# Side-chain preferences of a minibinder against a YbjN domain-containing protein

The starting design was an 81-residue minibinder that rested its second and third helices against a helix and neighbouring strands of a YbjN domain-containing protein from Actinomycetes. All structures and binding changes were computed predictions, not measurements.

Target sequence: MSVPFAVPNDECTPYPLTFERLLSHVHEMGYELDVIAEGRAAGAVFDSVPFLISIDQSGRFLSIRAMWETGLDVPRSTRPLFAAADSWNREKYFPTVYSMPSEQGTSIVFADFVLDTAAGVSKDQLTQNVSAGVSTGISAIEYMKQAAEQTLGWTDPRAK

Starting design: SLSRRERVLANLPEVKQRVTDYLREQGISDKLIKPFLVMIDSFFAGEDDSEYMFDAFIRNLAQYLKLNPEQAQQLKDIFNS

Predicted complex (target, then binder):
């Protein structure tokens, strides 16, 4: 390490995470991100699951968020989705699952994987955490879909 | 005696106002508070009045609003009046 914020020449030395570094790194992993908010957030779709990958206003927290627009009306779906999300969260370290209403009056499910980068992240750590956030986010959304099938009669409109 | 569900429904405008006032004091924007007020209506319309379901409701909102445990307990206290 030659300077405090120079890019290290190994895979294990932590250094600051910027949005530019995040985009470059994920591109090197073989993925394309669509910038939604310059310097802050990008979208992607992994295994048909939409994701938002972002760094918060402080620059400290990396979020890898899977999203599922259920199409289920809020009054009917709120309690079963709360119970399913809570069941996941009690048994899994990550991601954290929750639901909220959309402006159209339907429920949206989120699965948040958050990494605190205040001390920086190494190249290996970034690869490992992005991979984990994506894979566990997909699993959490599938879990929630299965729960909604069982408790709410949800059917995947793309199931063909 | 009245259940929590029954007390909240009987006093719904006051409960919503107390929740709104508290969240504003915590620096949470009205944009984030408004969907939560919709959730209050939806949650208490359901008939499951178990402590487990109420705790799941509070945990879900704490995740959505990024509340710390003290803040989550204050919301819980508002609903428990």
């Amino acid at each position: 390490m030659s300077v405090p914020f120079a890019v290290p020449n190994d895979e294990c030395t932590p250094y600051p995470l910027t949005f530019e570094r995040l985009l470059s790194h994920v591109h090197e992993m073989g993925y394309e991100l669509d910038v939604i908010a310059e310097g802050r957030a990008a979208g992607a779709v992994f295994d048909s699951v939409p994701f938002l990958i972002s760094i918060d206003q402080s620059g400290r927290f990396l979020s890898i968020r899977a999203m599922w627009e259920t199409g289920l009306d809020v009054p009917r779906s709120t309690r079963p989705l709360f119970a399913a999300a809570d069941s996941w969260n009690r048994e899994k370290y990550f991601p954290t699952v929750y639901s909220m209403p959309s402006e159209q009056g339907t429920s949206i499910v989120f699965a948040d994987f958050v990494l605190d980068t205040a001390a920086g992240v190494s190249k290996d750590q970034l690869t490992q955490n992005v991979s984990a956030g994506v894979s566990t986010g997909i699993s959490a959304i599938e879990y929630m879909k299965q729960a909604a099938e069982q408790t709410l009669g949800w059917t995947d409109p793309r199931a063909k | 005696s009245l259940s929590r569900r029954e007390r909240v429904l009987a006093n719904l405008p006051e409960v919503k106002q107390r929740v709104t006032d508290y969240l504003r004091e915590q620096g949470i924007s009205d944009k984030l508070i408004k969907p939560f007020l919709v959730m209050i209506d939806s949650f208490f319309a359901g008939e499951d009045d178990s402590e487990y379901m109420f705790d799941a409701f509070i945990r879900n909102l704490a995740q959505y609003l990024k509340l710390n445990p003290e803040q989550a307990q204050q919301l819980k206290d508002i609903f428990n009046s």

Binder Met39, Phe43, Phe57 and Asn60 gathered around target Phe82. Binder helix 2 also covered target Met100 and Pro101, the following loop met target Arg79, and helix 3 ran past target Asp86 and Tyr98. Each swap was made in the current lead, initially the starting design, and judged against it.

## Helix 3 and the preceding loop

Phe57Ile replaced a binder ring that lay against target Phe82. The predicted effect on affinity was strongly detrimental. No reliable pose emerged, so the ring's importance for packing could only be inferred.

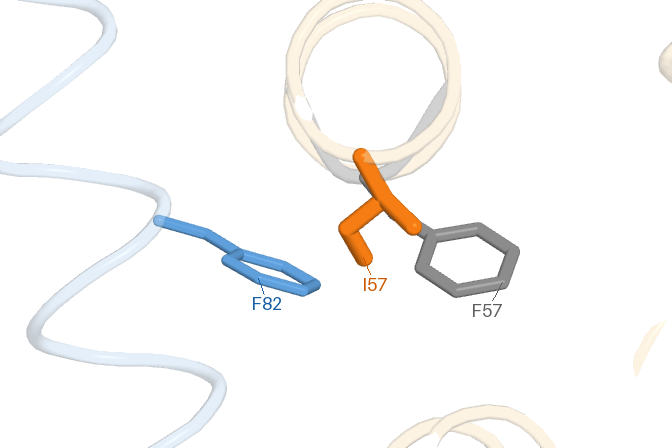
Phe57Ile beside target Phe82, with the old side chain gray, the new one orange and the target blue. Dashes in these pictures mark polar contacts in a single prediction; the discussion ignores those that don't recur across predictions.

Gln63Arg lengthened a binder side chain resting on target Thr96 and Tyr98. It left predicted binding essentially unchanged. Arginine kept both contacts, and its charge apparently added little.

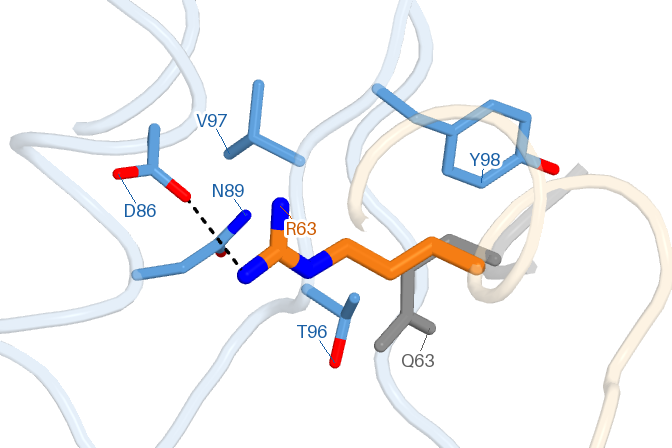
Gln63Arg with target Asp86, Thr96 and Tyr98.

Asp48Gln altered a binder loop residue with a backbone hydrogen bond to target Arg79. With it in place, the binder was predicted to underperform the current lead. The bond persisted, suggesting that the negative charge near the arginine had been useful.

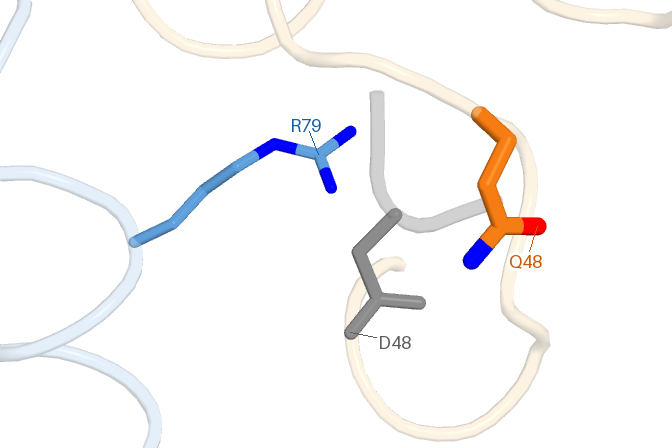
Asp48Gln with target Arg79.

Asn60Leu removed a binder amide that touched target Phe82 and Tyr98 and hydrogen-bonded to the backbone of target Ser99. The modelled result was probably a large loss in affinity. The binder could not be placed with confidence, perhaps because leucine's side chain cannot form that bond.

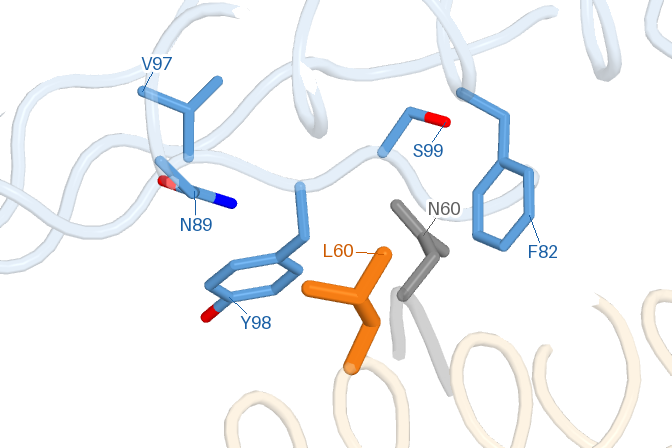
Asn60Leu with target Phe82, Tyr98 and Ser99.

Tyr52Gln replaced a binder tyrosine hydrogen-bonded to target Asp86. No appreciable effect on affinity was predicted. Glutamine found no lasting contact, so the bond appeared dispensable in this background.

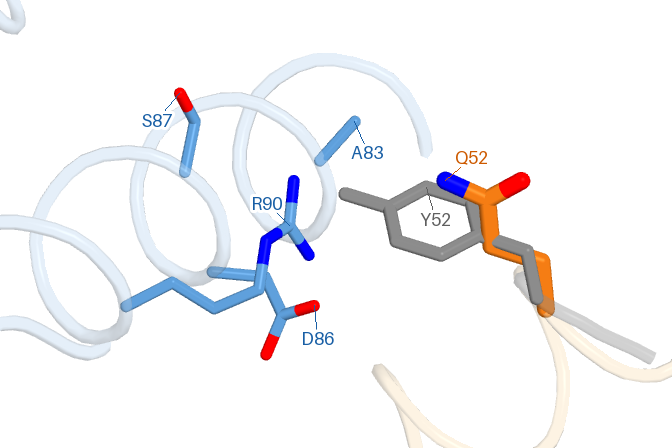
Tyr52Gln with target Ala83, Asp86, Ser87 and Arg90.

Ala56Leu enlarged a small binder residue lying against target Asp86. It made predicted binding much stronger, and this design became the current lead. Leucine reached target Phe82 as well as Asp86, and binder Met53 also gained contact with that ring. The larger hydrophobic side chain probably filled space that alanine had left open.

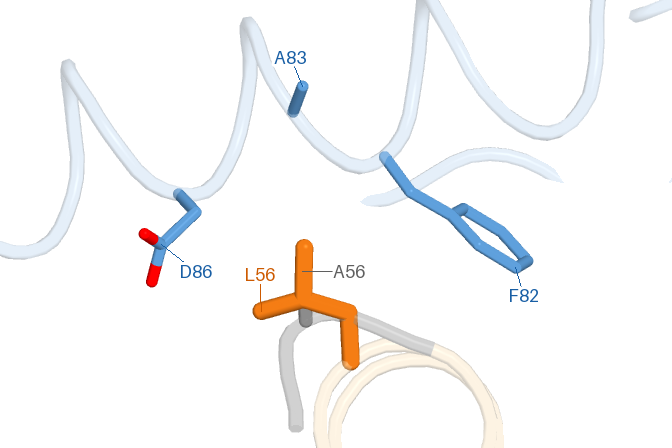
Ala56Leu with target Phe82, Ala83 and Asp86.

## The loop facing target Arg79

Gly46Trp added a bulky ring where the binder had only grazed target Arg79. The resulting design was predicted to fall far below the current lead. Tryptophan lay against target Arg76 and Arg79, but accommodating its bulk may have cost more than those contacts returned.

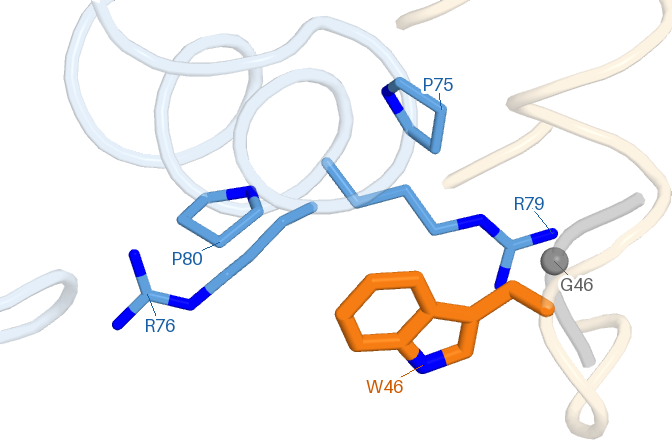
Gly46Trp with target Pro75, Arg76, Arg79 and Pro80.

Asp49Trp replaced a binder acid with no persistent target partner. The prediction pointed to a large loss in affinity. Tryptophan only brushed target Arg79, while binder Tyr64 gained target Phe110 and binder Val38 lost target Pro101. These distant changes suggested a shift in how the binder sat.

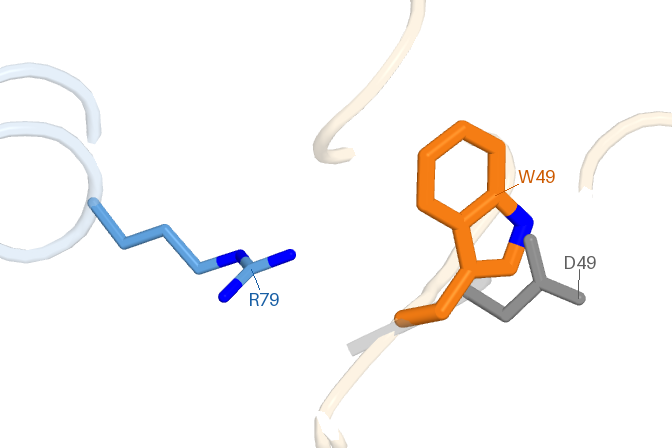
Asp49Trp with target Arg79.

Glu47Gln neutralised another binder residue lacking a stable target contact. The computed effect on affinity was detrimental. Glutamine made only glancing contact with target Arg79. Because size hardly changed, weaker long-range attraction to that arginine was a plausible cause.

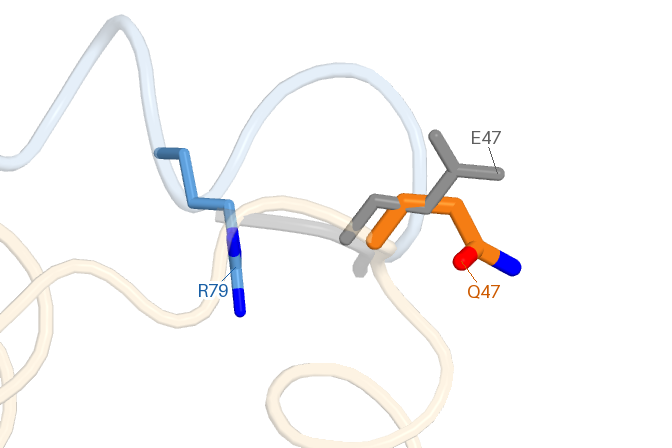
Glu47Gln with target Arg79.

## Helix 3 across the target helix and strands

Leu56Phe put an aromatic ring at the binder position touching target Phe82 and Asp86. It made predicted binding much weaker. No dependable pose was obtained, and the rigid ring may have been too large for the space leucine occupied.

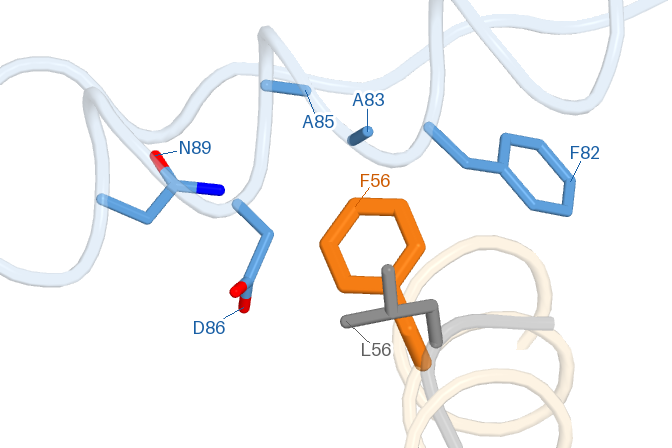
Leu56Phe with target Phe82, Ala83 and Asp86.

Tyr52Gln was made again, now alongside binder Leu56, with the tyrosine still hydrogen-bonded to target Asp86. With this swap, the binder was predicted to underperform the current lead by a wide margin. Glutamine again had no steady partner, so the contacts did not explain why the same swap had been harmless earlier. Its cost evidently depended on the neighbouring residues.

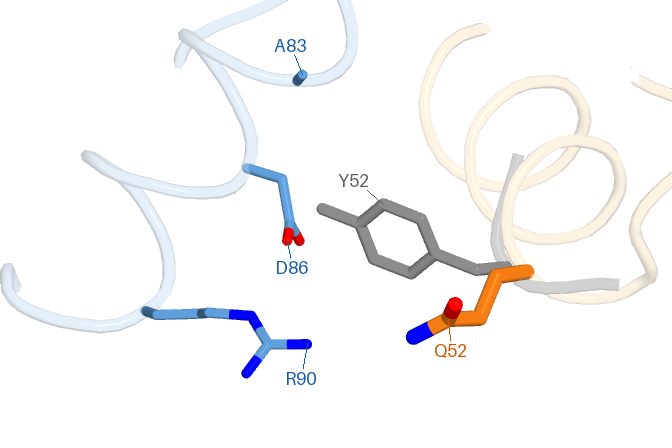
Tyr52Gln with target Ala83, Asp86 and Arg90.

Tyr64Leu removed a binder ring set against target Tyr98 and Met100. The modelled result was probably a loss in affinity. Leucine kept both partners. Elsewhere, binder Pro35 gained target Met100 and binder Leu56 gained target Ala83, but binder Met53 left target Phe82. The broad aromatic face may have covered the strand better.

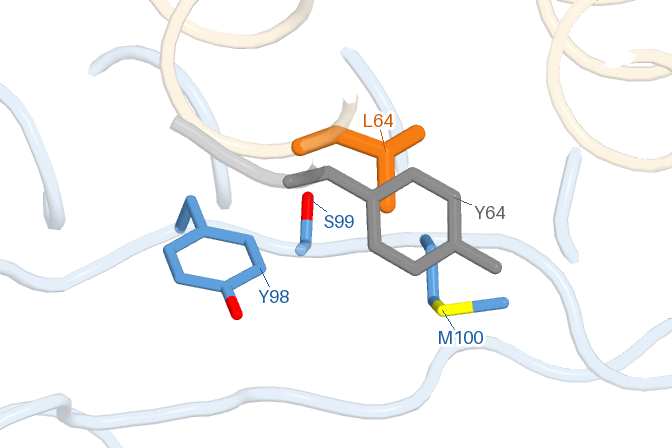
Tyr64Leu with target Tyr98, Ser99 and Met100.

Gln63Asn shortened the binder amide resting on target Thr96 and Tyr98. The predicted effect on affinity was beneficial, and the swap joined Ala56Leu in the current lead. Asparagine held the same partners, possibly with less flexibility to lose on binding. Binder Asp48 now pressed against target Arg79, and binder Leu56 against target Ala83. Binder Tyr52 lost its bond to target Asp86 and binder Met53 its contact with target Phe82, so neither interaction seemed essential.

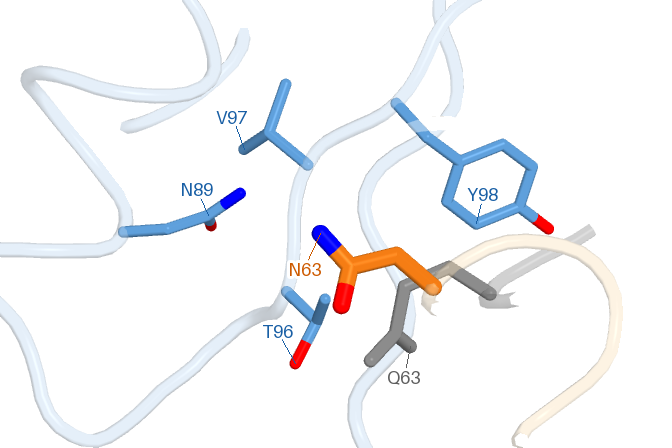
Gln63Asn with target Asn89, Thr96, Val97 and Tyr98.

Leu56Ile moved the branch point of the binder side chain contacting target Phe82, Ala83 and Asp86. It made predicted binding weaker. Those contacts remained, while binder Pro35 gained target Pro101 and binder Asp48 lost its packing against target Arg79. Branching next to the backbone probably suited this helical site less well.

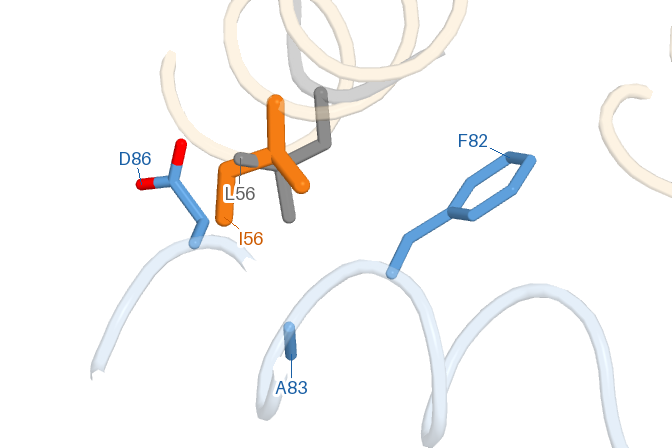
Leu56Ile with target Phe82, Ala83 and Asp86.

## Around target Arg79, Ser99 and Met100

Gly46Asp added an acid where the binder loop skimmed target Arg79. With it in place, the binder was predicted to match the current lead, and the swap was not kept. Aspartate packed and formed a salt bridge with that arginine, while binder Pro35 and Ser42 gained target Pro101 and Pro75, respectively. The cost of shedding water from the charges may have offset these additions.

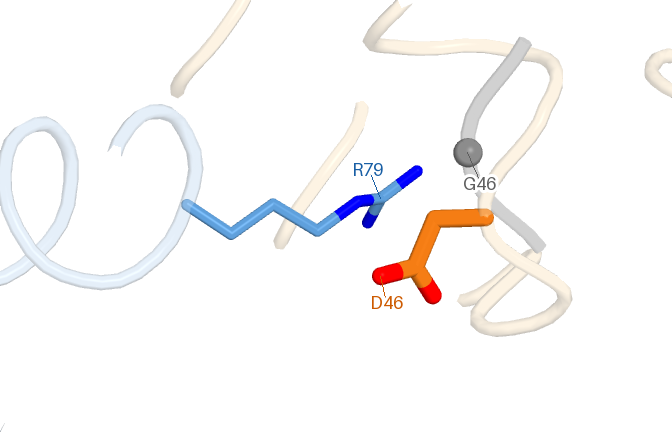
Gly46Asp with target Arg79.

Asn60Ser shortened the binder residue that touched target Phe82 and Tyr98 and bonded to the target Ser99 backbone. The prediction indicated a loss in affinity. Serine kept the bond and the Phe82 contact but no longer reached Tyr98. Although other contacts also shifted, this suggested that the site needed packing as well as hydrogen bonding.

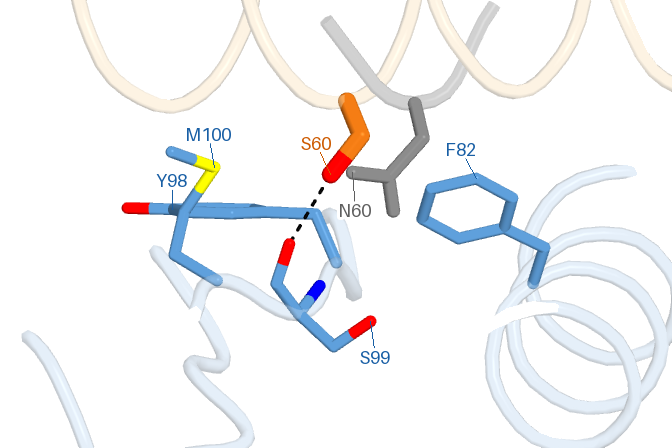
Asn60Ser with target Phe82, Tyr98, Ser99 and Met100.

Asn60Tyr put a large ring at the same binder site, among target Phe82, Tyr98 and Ser99. The computed effect on affinity was strongly detrimental. Tyrosine touched target Phe82, Ala85 and Tyr98 and bonded to the backbone of target Phe82 and Asp86 instead of Ser99. Binder Val38 and Leu56 lost target Pro101 and Ala83, respectively, consistent with the ring disturbing the surrounding fit.

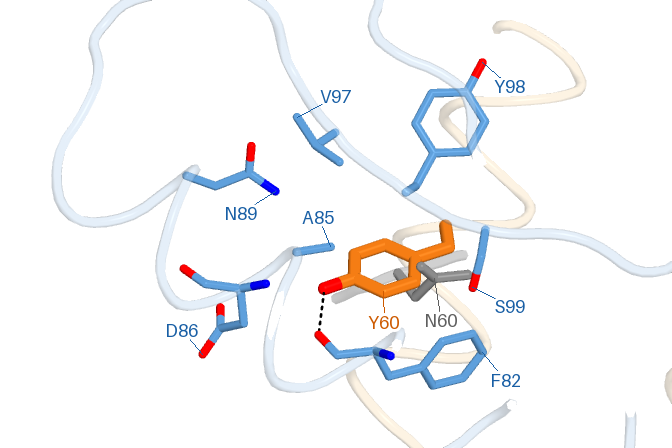
Asn60Tyr with target Phe82, Ala85, Asp86, Tyr98 and Ser99.

Phe36Val trimmed a residue of binder helix 2 that scarcely reached target Met100. It made predicted binding stronger and was carried into the current lead. Valine's contact was equally marginal, but binder Met53 regained target Phe82. The benefit was probably indirect, perhaps through a resettling of the binder helices.

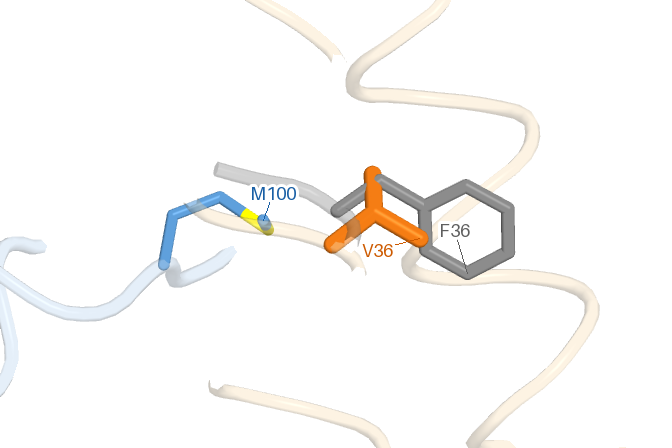
Phe36Val with target Met100.

## The whole interface

The best design combined Phe36Val, Ala56Leu and Gln63Asn. Its interface was modelled with confidence, and its predicted binding ranked far above that of the starting design.

Final design: SLSRRERVLANLPEVKQRVTDYLREQGISDKLIKPVLVMIDSFFAGEDDSEYMFDLFIRNLANYLKLNPEQAQQLKDIFNS

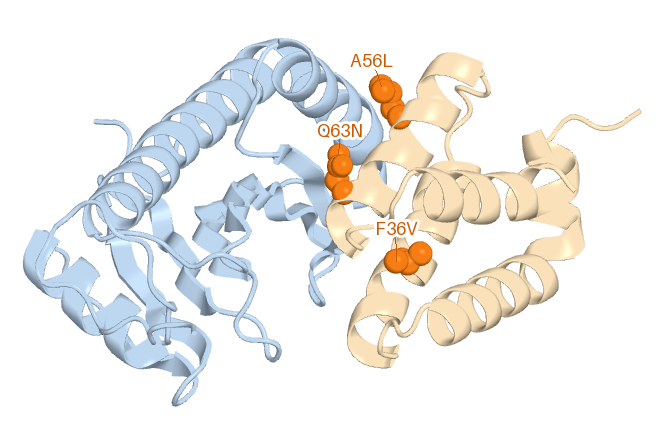
The final complex, with the target pale blue, the binder pale orange and the side chains that differ from the start as orange spheres.

The predictions favoured close hydrophobic packing around target Phe82, with phenylalanine at binder position 57 and leucine, rather than alanine, isoleucine or phenylalanine, at 56. Binder Met39, Phe43 and Met53 completed this cluster but were not varied. Along the target strands, the preferred binder residues were Asn60, which combined packing with a bond to the target Ser99 backbone, a short amide at 63 and an aromatic ring at 64. At the margin, valine was favoured over phenylalanine at binder position 36.

The predictions also favoured keeping the acidic residues at binder positions 47 to 49, near target Arg79, and retaining binder Tyr52 alongside Leu56. They argued against tryptophan in the loop and against large rings at binder positions 56 and 60. Added contacts, even a salt bridge, did not by themselves bring stronger predicted binding.